Target, a DUF4357 domain-containing protein from Bacillaceae: MKLETLQKALALSSANTTDEFVDEVLTVYIEQKEAEAAKRGNAPVHYRTAWGRTKEFKAEGFSEDGRTIHIKEGSDFASEETPSLTPGYRDFRRELIEDGVVKKINDEKYVFDKDYTFLSFSTAASVIRGVVLNGTRSFKKMTD

Starting design, a minibinder of 66 residues: SRREVEALQDIFADLEPEVPHSPEFFRFQRALSRAVQAGSEREMERALRRAKAEFAAVIRKHVMGQ

Folding the sequences together gives this model.
Amino acid sequence: MKLETLQKALALSSANTTDEFVDEVLTVYIEQKEAEAAKRGNAPVHYRTAWGRTKEFKAEGFSEDGRTIHIKEGSDFASEETPSLTPGYRDFRRELIEDGVVKKINDEKYVFDKDYTFLSFSTAASVIRGVVLNGTRSFKKMTD
Amino acid sequence: SRREVEALQDIFADLEPEVPHSPEFFRFQRALSRAVQAGSEREMERALRRAKAEFAAVIRKHVMGQ
């Protein structure tokens, strides 16, 4: 649902609060999706981080829809971040460490201690590496 | 419900290129991630309630201009 569609829906809504509007949007969206078609079943596509020549910093995952990426436990997580990293991504990195999703092994090595689901490839790439990245170009499909 | 989580995932994917990545938007993203990967129905429903609240905040900020 695009921003323009949300704006139009809000203008037509009789909801008294924004929380009521959220529930209205979700109800209508689910009804429309269920009427259109069954969810397409796709085989998971497996990915590895595509950066650089360093093989010691790798993250791996898979995606079932090309939008969400599931990063596997044991994947590397950058110990450093650029000073210019978007504050939201910096906070995201801190929260993953605080929640125990990412574990510090030593000053130069952090790893995912659990599987974690990122809602976009760009968020995954930027959070993992500690620099703003284009997600699609930051992951390569793995061939077996 | 899991259907609501899936609907929010689709909505997030459509909004991500269109809205500024504000603190509200990042909070929505993180709350929704927790709902997606919750290990129990109880955890999923709690995370979903939070994700809905954060989505409401995104709407107030970026759709209503507040």

The site spanned two regions of the target. Its N-terminal helices offered a hydrophobic surface, including L3, L6, V22, L26, Y29 and I30, to binder helices 1 and 3. Binder helix 2 lay against a second region, where target F92, the strand residues Y116 and T117, and the loop residue L119 were bordered by the acidic E95 and D99. Helix 1 also reached this region, around target L119.

All structures and effects on binding described here were predicted by computation, not measured. Each step made one substitution in the binder and was compared with the baseline, the best design up to that point.

## Step 1: Q9N

Q9N, in helix 1, left computed binding about the same. Asparagine is one methylene shorter than glutamine but has the same amide, and it kept the hydrogen bond to target T68. Either length apparently served for that contact. The starting design remained the baseline.

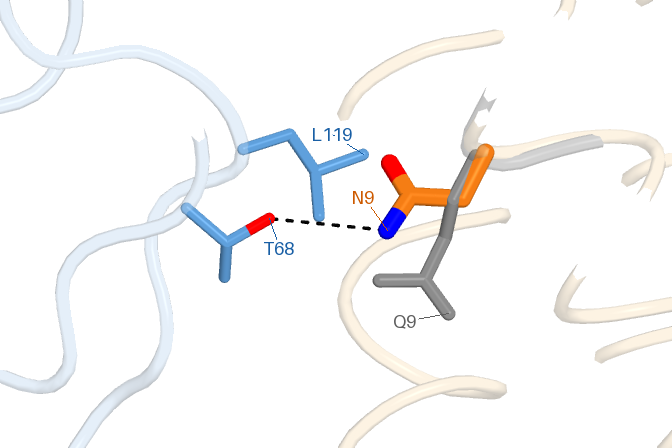
Q9N beside target T68 and L119, with the old side chain in gray, the new one in orange and target residues in blue. The close-ups each come from a single predicted structure, whose polar contacts are dashed; only those that persist from model to model count as bonds in the text.

## Step 2: R3A

R3A, near the beginning of helix 1, was computed to be neutral and was not kept. Arginine had rested against target I30 and E34, forming a salt bridge with the latter. Alanine retained only the I30 contact. The bridge therefore seemed dispensable, as ion pairs often are when water competes for them.

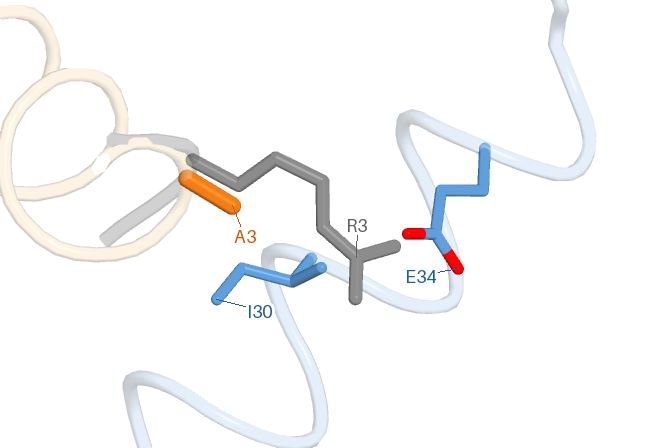
R3A with target I30 and E34.

## Step 3: D14E

Predicted binding held steady with D14E in helix 1, so aspartate stayed. Both acids touched target M1 and hydrogen-bonded to its backbone. The longer glutamate lost the salt bridge to target R67, while binder D10 gained one to target K33, an exchange that may have evened out.

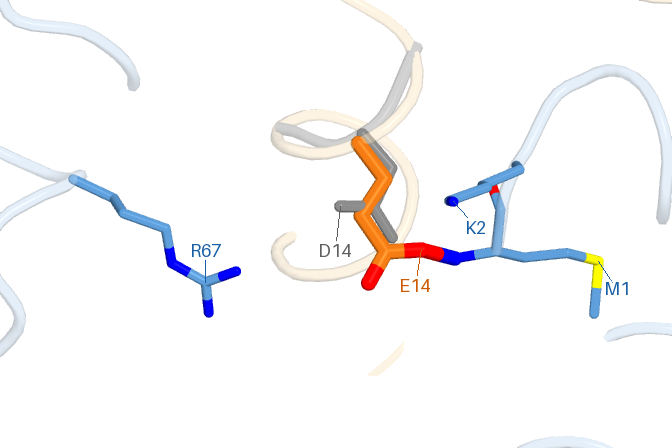
D14E among target M1, K2 and R67.

## Step 4: R3K

R3K matched the baseline in silico and was not adopted. Lysine preserved the positive charge, the salt bridge to target E34 and the contact with target I30. Since even alanine had been tolerated, an equal result for this conservative substitution was unsurprising.

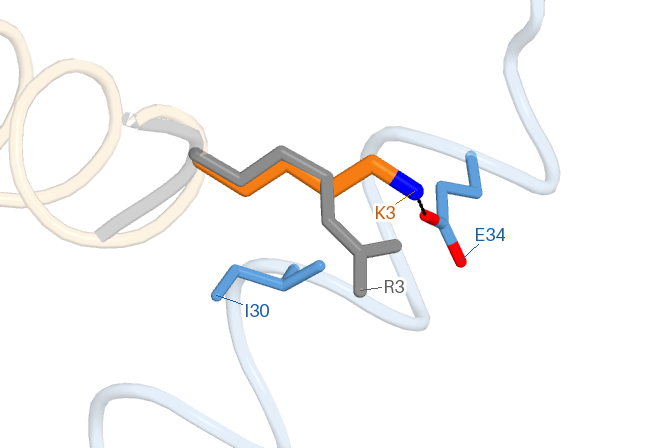
R3K next to target I30 and E34.

## Step 5: Q9M

With Q9M, computed binding went up. Glutamine had hydrogen-bonded to target T68, whereas methionine settled against target L119, a leucine also contacted by binder F12 and L32. Extending this hydrophobic cluster plausibly outweighed the polar losses, which included the bridge from binder D10 to target R67 and the bond from binder S33 to the target T117 backbone. Q9M entered the baseline.

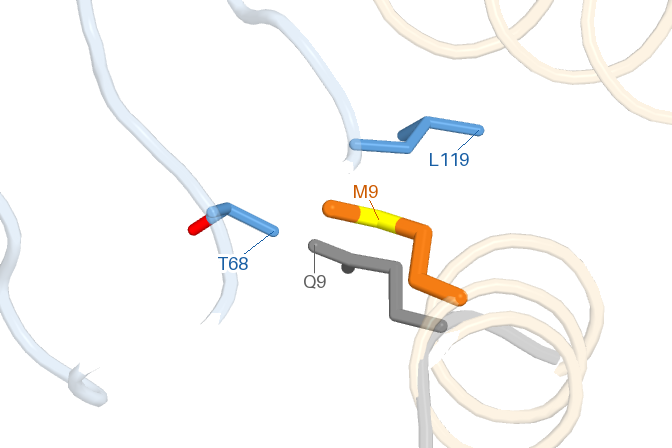
Q9M with target T68 and L119.

## Step 6: K52D

K52D, in helix 3, weakened predicted binding and was discarded. Lysine had laid its aliphatic stem across target V22 and L26 and paired its charge with target D23. Aspartate only grazed L26, and binder R3 also lost its contacts with target I30 and E34. A short acid probably suited neither the hydrophobic surface nor the negative charge beside it.

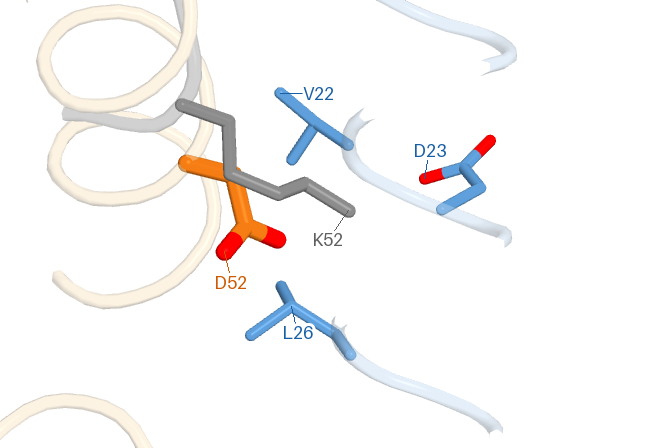
K52D near target V22, D23 and L26.

## Step 7: R34H

The helix 2 substitution R34H underperformed in silico. Arginine had formed salt bridges with target E95 and D99, but histidine made no lasting contact with the target. Being shorter and mostly uncharged at neutral pH, it likely lacked both the reach and the charge for this acidic patch. Arginine was retained.

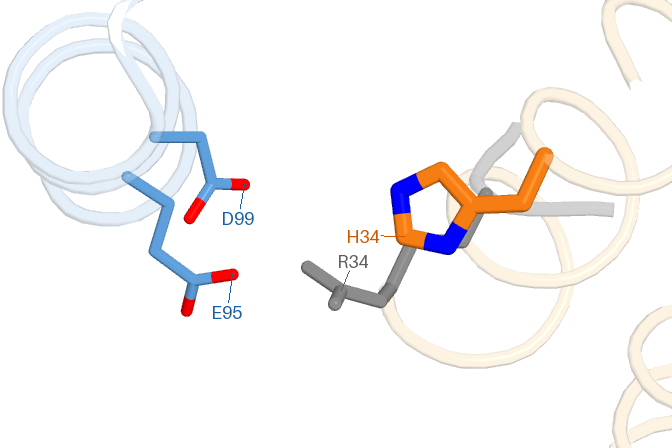
R34H with target E95 and D99.

## Step 8: F12Y

F12Y, in helix 1, made no appreciable difference to computed binding. The ring stayed against target L119, and the added hydroxyl hydrogen-bonded to target T123. However, binder E16 lost its bond to target S120, and binder M9 shifted from L119 to target T68. The new bond may merely have paid for these rearrangements, and the baseline kept phenylalanine.

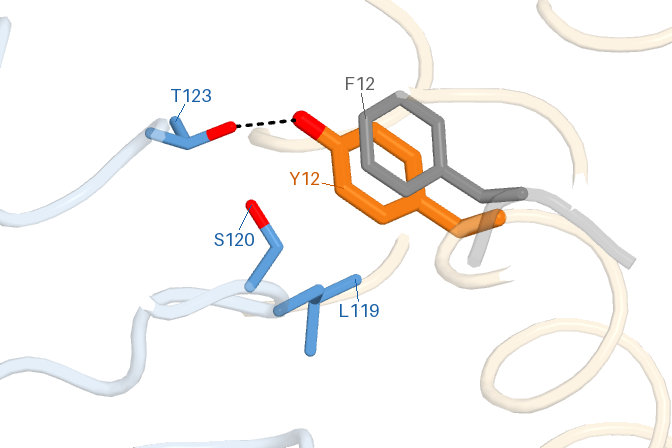
F12Y beside target L119, S120 and T123.

## Step 9: E18D

E18D, late in helix 1, was computed to be unfavorable and was dropped. Glutamate had leaned on target L3, while aspartate scarcely reached target K2 and L3. Binder M9 also lost contact with target L119. Because the charge was unchanged, the shorter reach was the likelier cause.

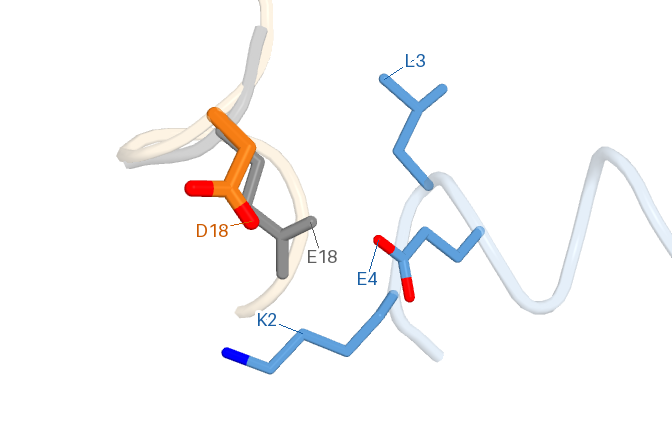
E18D near target K2, L3 and E4.

## Step 10: R3L

Computed binding went down with R3L, so arginine stayed. Leucine touched target I30 and gave up the salt bridge to target E34. Yet alanine had done the same without penalty, albeit before Q9M was adopted, so the lost bridge was not a sufficient explanation. Leucine's branched, nonpolar bulk may have been awkward here, but the contacts did not settle the matter.

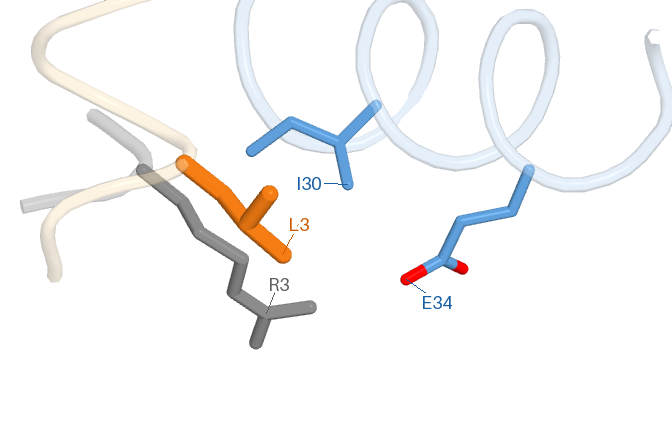
R3L beside target I30 and E34.

## Step 11: F25L

F25L, in helix 2, outperformed the baseline in silico and was carried forward alongside Q9M. Neither side chain had a persistent contact with the target. Elsewhere, binder E18 gained a contact with target K2, while binder A56 lost one with target D19. These shifts did not explain the gain. One possibility was that the smaller leucine changed how the binder's own helices fitted together.

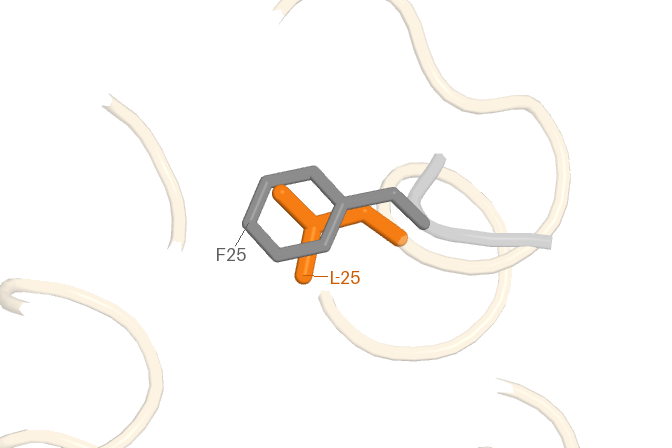
F25L, with no target residue close enough to be drawn.

## Step 12: F26M

Predicted binding was weaker after F26M in helix 2, and the substitution was rejected. Phenylalanine had covered target T86, G88 and Y89. Methionine traded T86 for target F92, and binder M9 came away from target L119. Although binder H21 picked up target Y89 and V132, a flexible chain probably fitted the shallow surface at G88 less well than a flat ring.

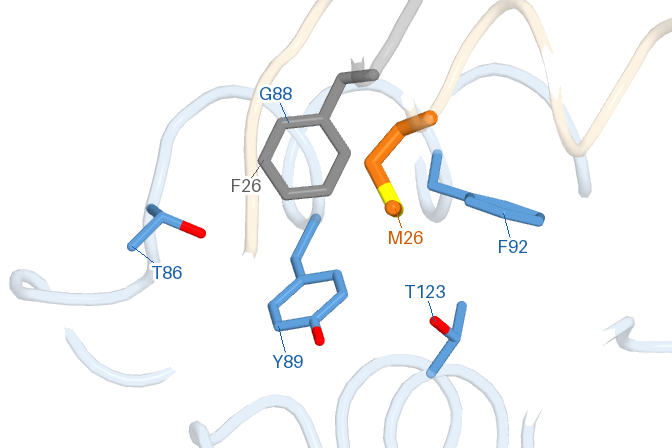
F26M among target T86, G88, Y89 and F92.

## Step 13: Q37N

Q37N, toward the end of helix 2, made predicted binding far stronger. Like glutamine, asparagine lay against target Y116 and T117 and hydrogen-bonded to the T117 backbone, so its own contacts did not account for so large a gain. Nearby, binder V36 now met target L119, and binder R34 rested against target E95. The shorter amide may have let the helix sit more snugly. Q37N joined Q9M and F25L in the baseline.

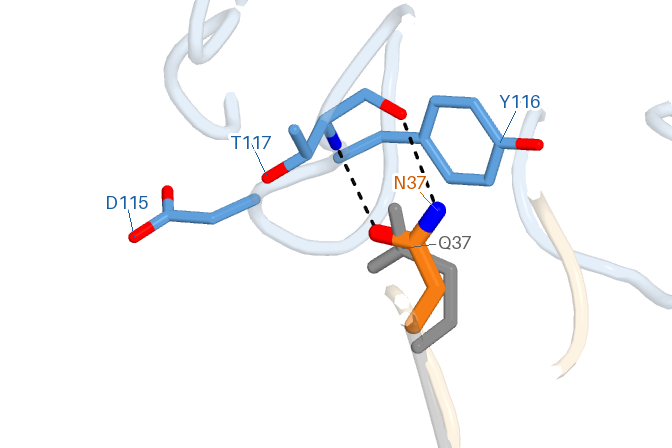
Q37N with target D115, Y116 and T117.

## Step 14: N37D

With N37D, computed binding fell sharply, and asparagine was retained. Aspartate, almost identical in shape, kept the contacts with target Y116 and T117 and even added a hydrogen bond to T117. Its charge was the likely problem, since a carboxylate is costly to remove from water and target D115 lay nearby. Binder M9 also lost target L119, and binder R30 lost its salt bridge to target D91.

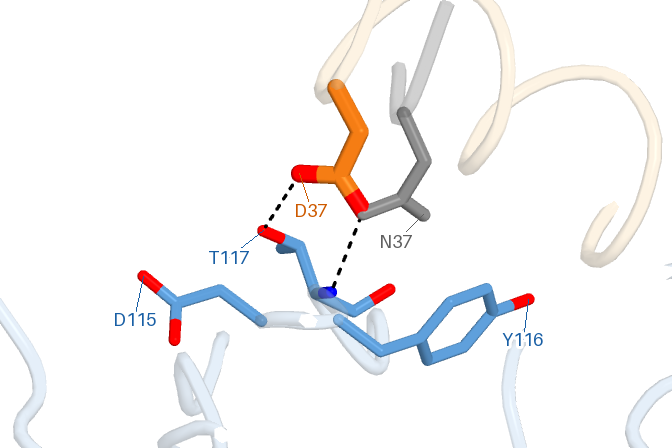
N37D beside target D115, Y116 and T117.

## Step 15: M9I

M9I was expected neither to help nor to hurt, and methionine stayed. The shorter, branched isoleucine only brushed target T68 and L119, while binder D10 gained a backbone hydrogen bond with target R67. That bond may have compensated, or nonpolar character may have mattered more at position 9 than close contact with L119.

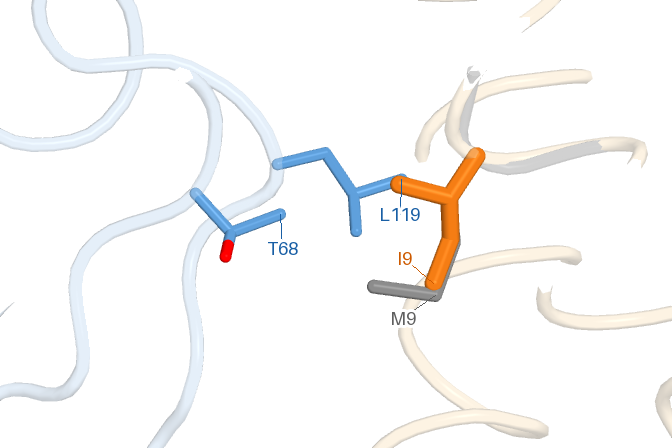
M9I near target T68 and L119.

## Step 16: D10L

In helix 1, D10L performed on a par with the baseline in silico and was not kept. Aspartate had hydrogen-bonded to target Y29 and formed a salt bridge with target K33. Leucine instead nestled against target Y29, K33 and R67, while binder D14 lost its bridge to R67. Nonpolar contact with the ring and the long basic side chains apparently made up for the polar losses.

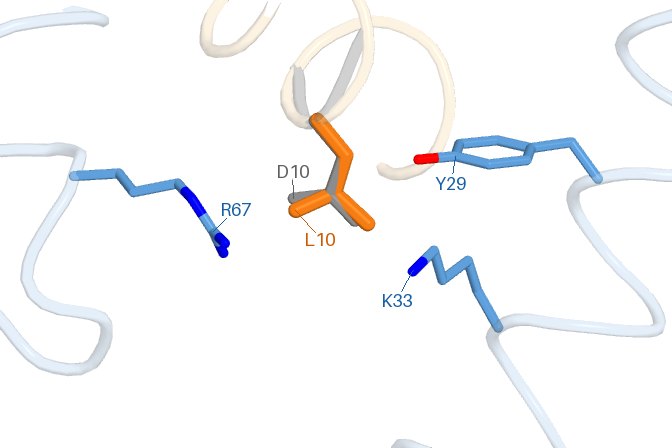
D10L among target Y29, K33 and R67.

## Step 17: F55L

Computed binding was essentially unchanged by F55L in helix 3. Phenylalanine had spanned target L6 and V22, whereas leucine reached only V22, and neighboring binder A56 gained a contact with target D19. A smaller hydrophobic residue thus seemed adequate, but the baseline kept F55.

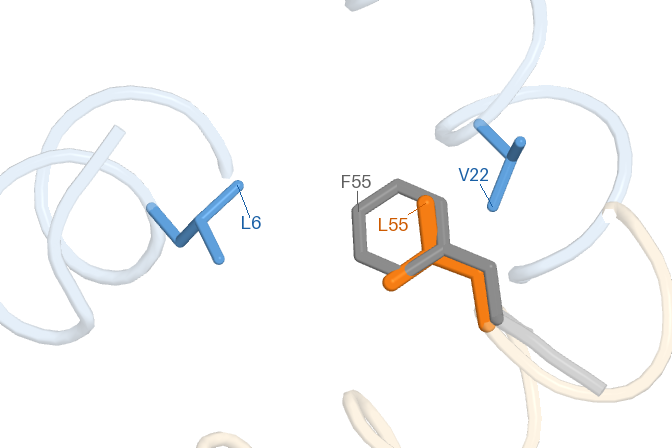
F55L with target L6 and V22.

## Step 18: S33Q

S33Q, in helix 2, was computed to be strongly unfavorable and was discarded. Serine had only skimmed target F92, Y116 and L119. Glutamine pressed against F92 and L119 and hydrogen-bonded to the target T117 backbone. Farther away, however, binder E16 lost its bond to target T123, and binder H21 and F26 no longer rested on target T86. The larger side chain may have acted as a wedge, gaining local contacts at the expense of the overall fit.

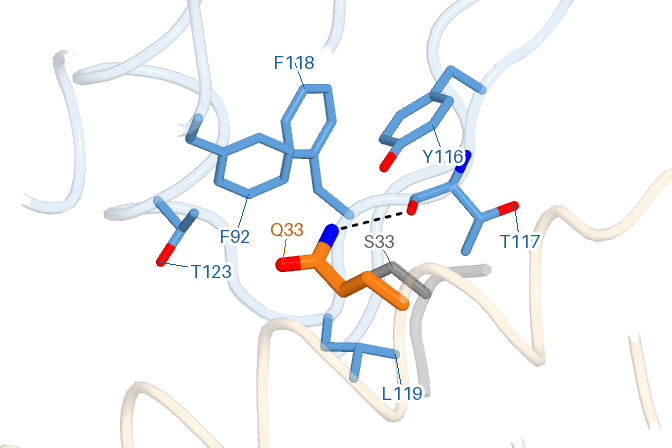
S33Q amid target F92, Y116, T117, L119 and T123.

## Step 19: R34K

R34K left predicted binding about where it was, and the baseline stood. Lysine reproduced arginine's contact with target E95 and its salt bridges to target E95 and D99. Set against the histidine result, this suggested that a long, positively charged side chain mattered more than the particular charged group.

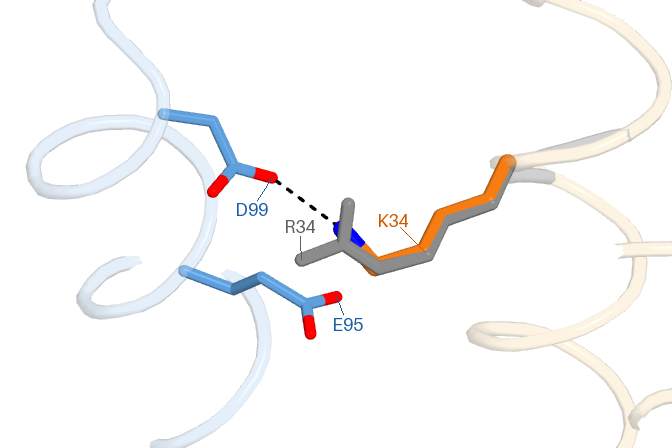
R34K beside target E95 and D99.

## The resulting design and its lessons

The best design carried Q9M, F25L and Q37N, and far outperformed the starting design in silico, with a confidently predicted interface.

Its sequence was: SRREVEALMDIFADLEPEVPHSPELFRFQRALSRAVNAGSEREMERALRRAKAEFAAVIRKHVMGQ

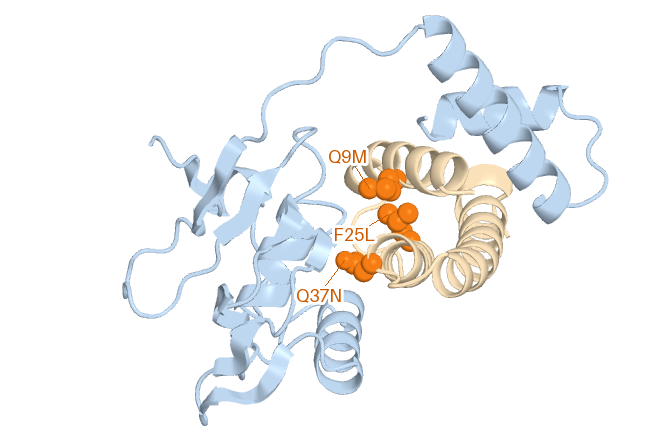
The whole final complex, with the target in pale blue, the binder in pale orange and the side chains changed by Q9M, F25L and Q37N as orange spheres.

The predictions were most sensitive where helix 2 met target Y116, T117 and L119. They favored a short, neutral amide at binder position 37 and a small serine at 33. An acid at 37 or a glutamine at 33 was expected to hurt greatly, despite added hydrogen bonds. Around target L119, they favored a nonpolar residue at binder position 9, alongside F12, L32 and V36. They also preferred an aromatic ring at 26 and, away from direct contact, leucine over phenylalanine at 25.

At charged binder positions, the predictions favored reach as well as sign: arginine or lysine rather than histidine at 34, facing target E95 and D99; lysine rather than aspartate at 52, facing target D23; and glutamate rather than aspartate at 18, against target L3. Binder positions 10, 12, 14 and 55 each tolerated the one alternative tried, and position 3 accepted alanine or lysine but not leucine. Overall, the predictions favored nonpolar cover for target L119, long cations at the acidic patches around target D23 and E95, and compact, uncharged side chains beside the target's strand.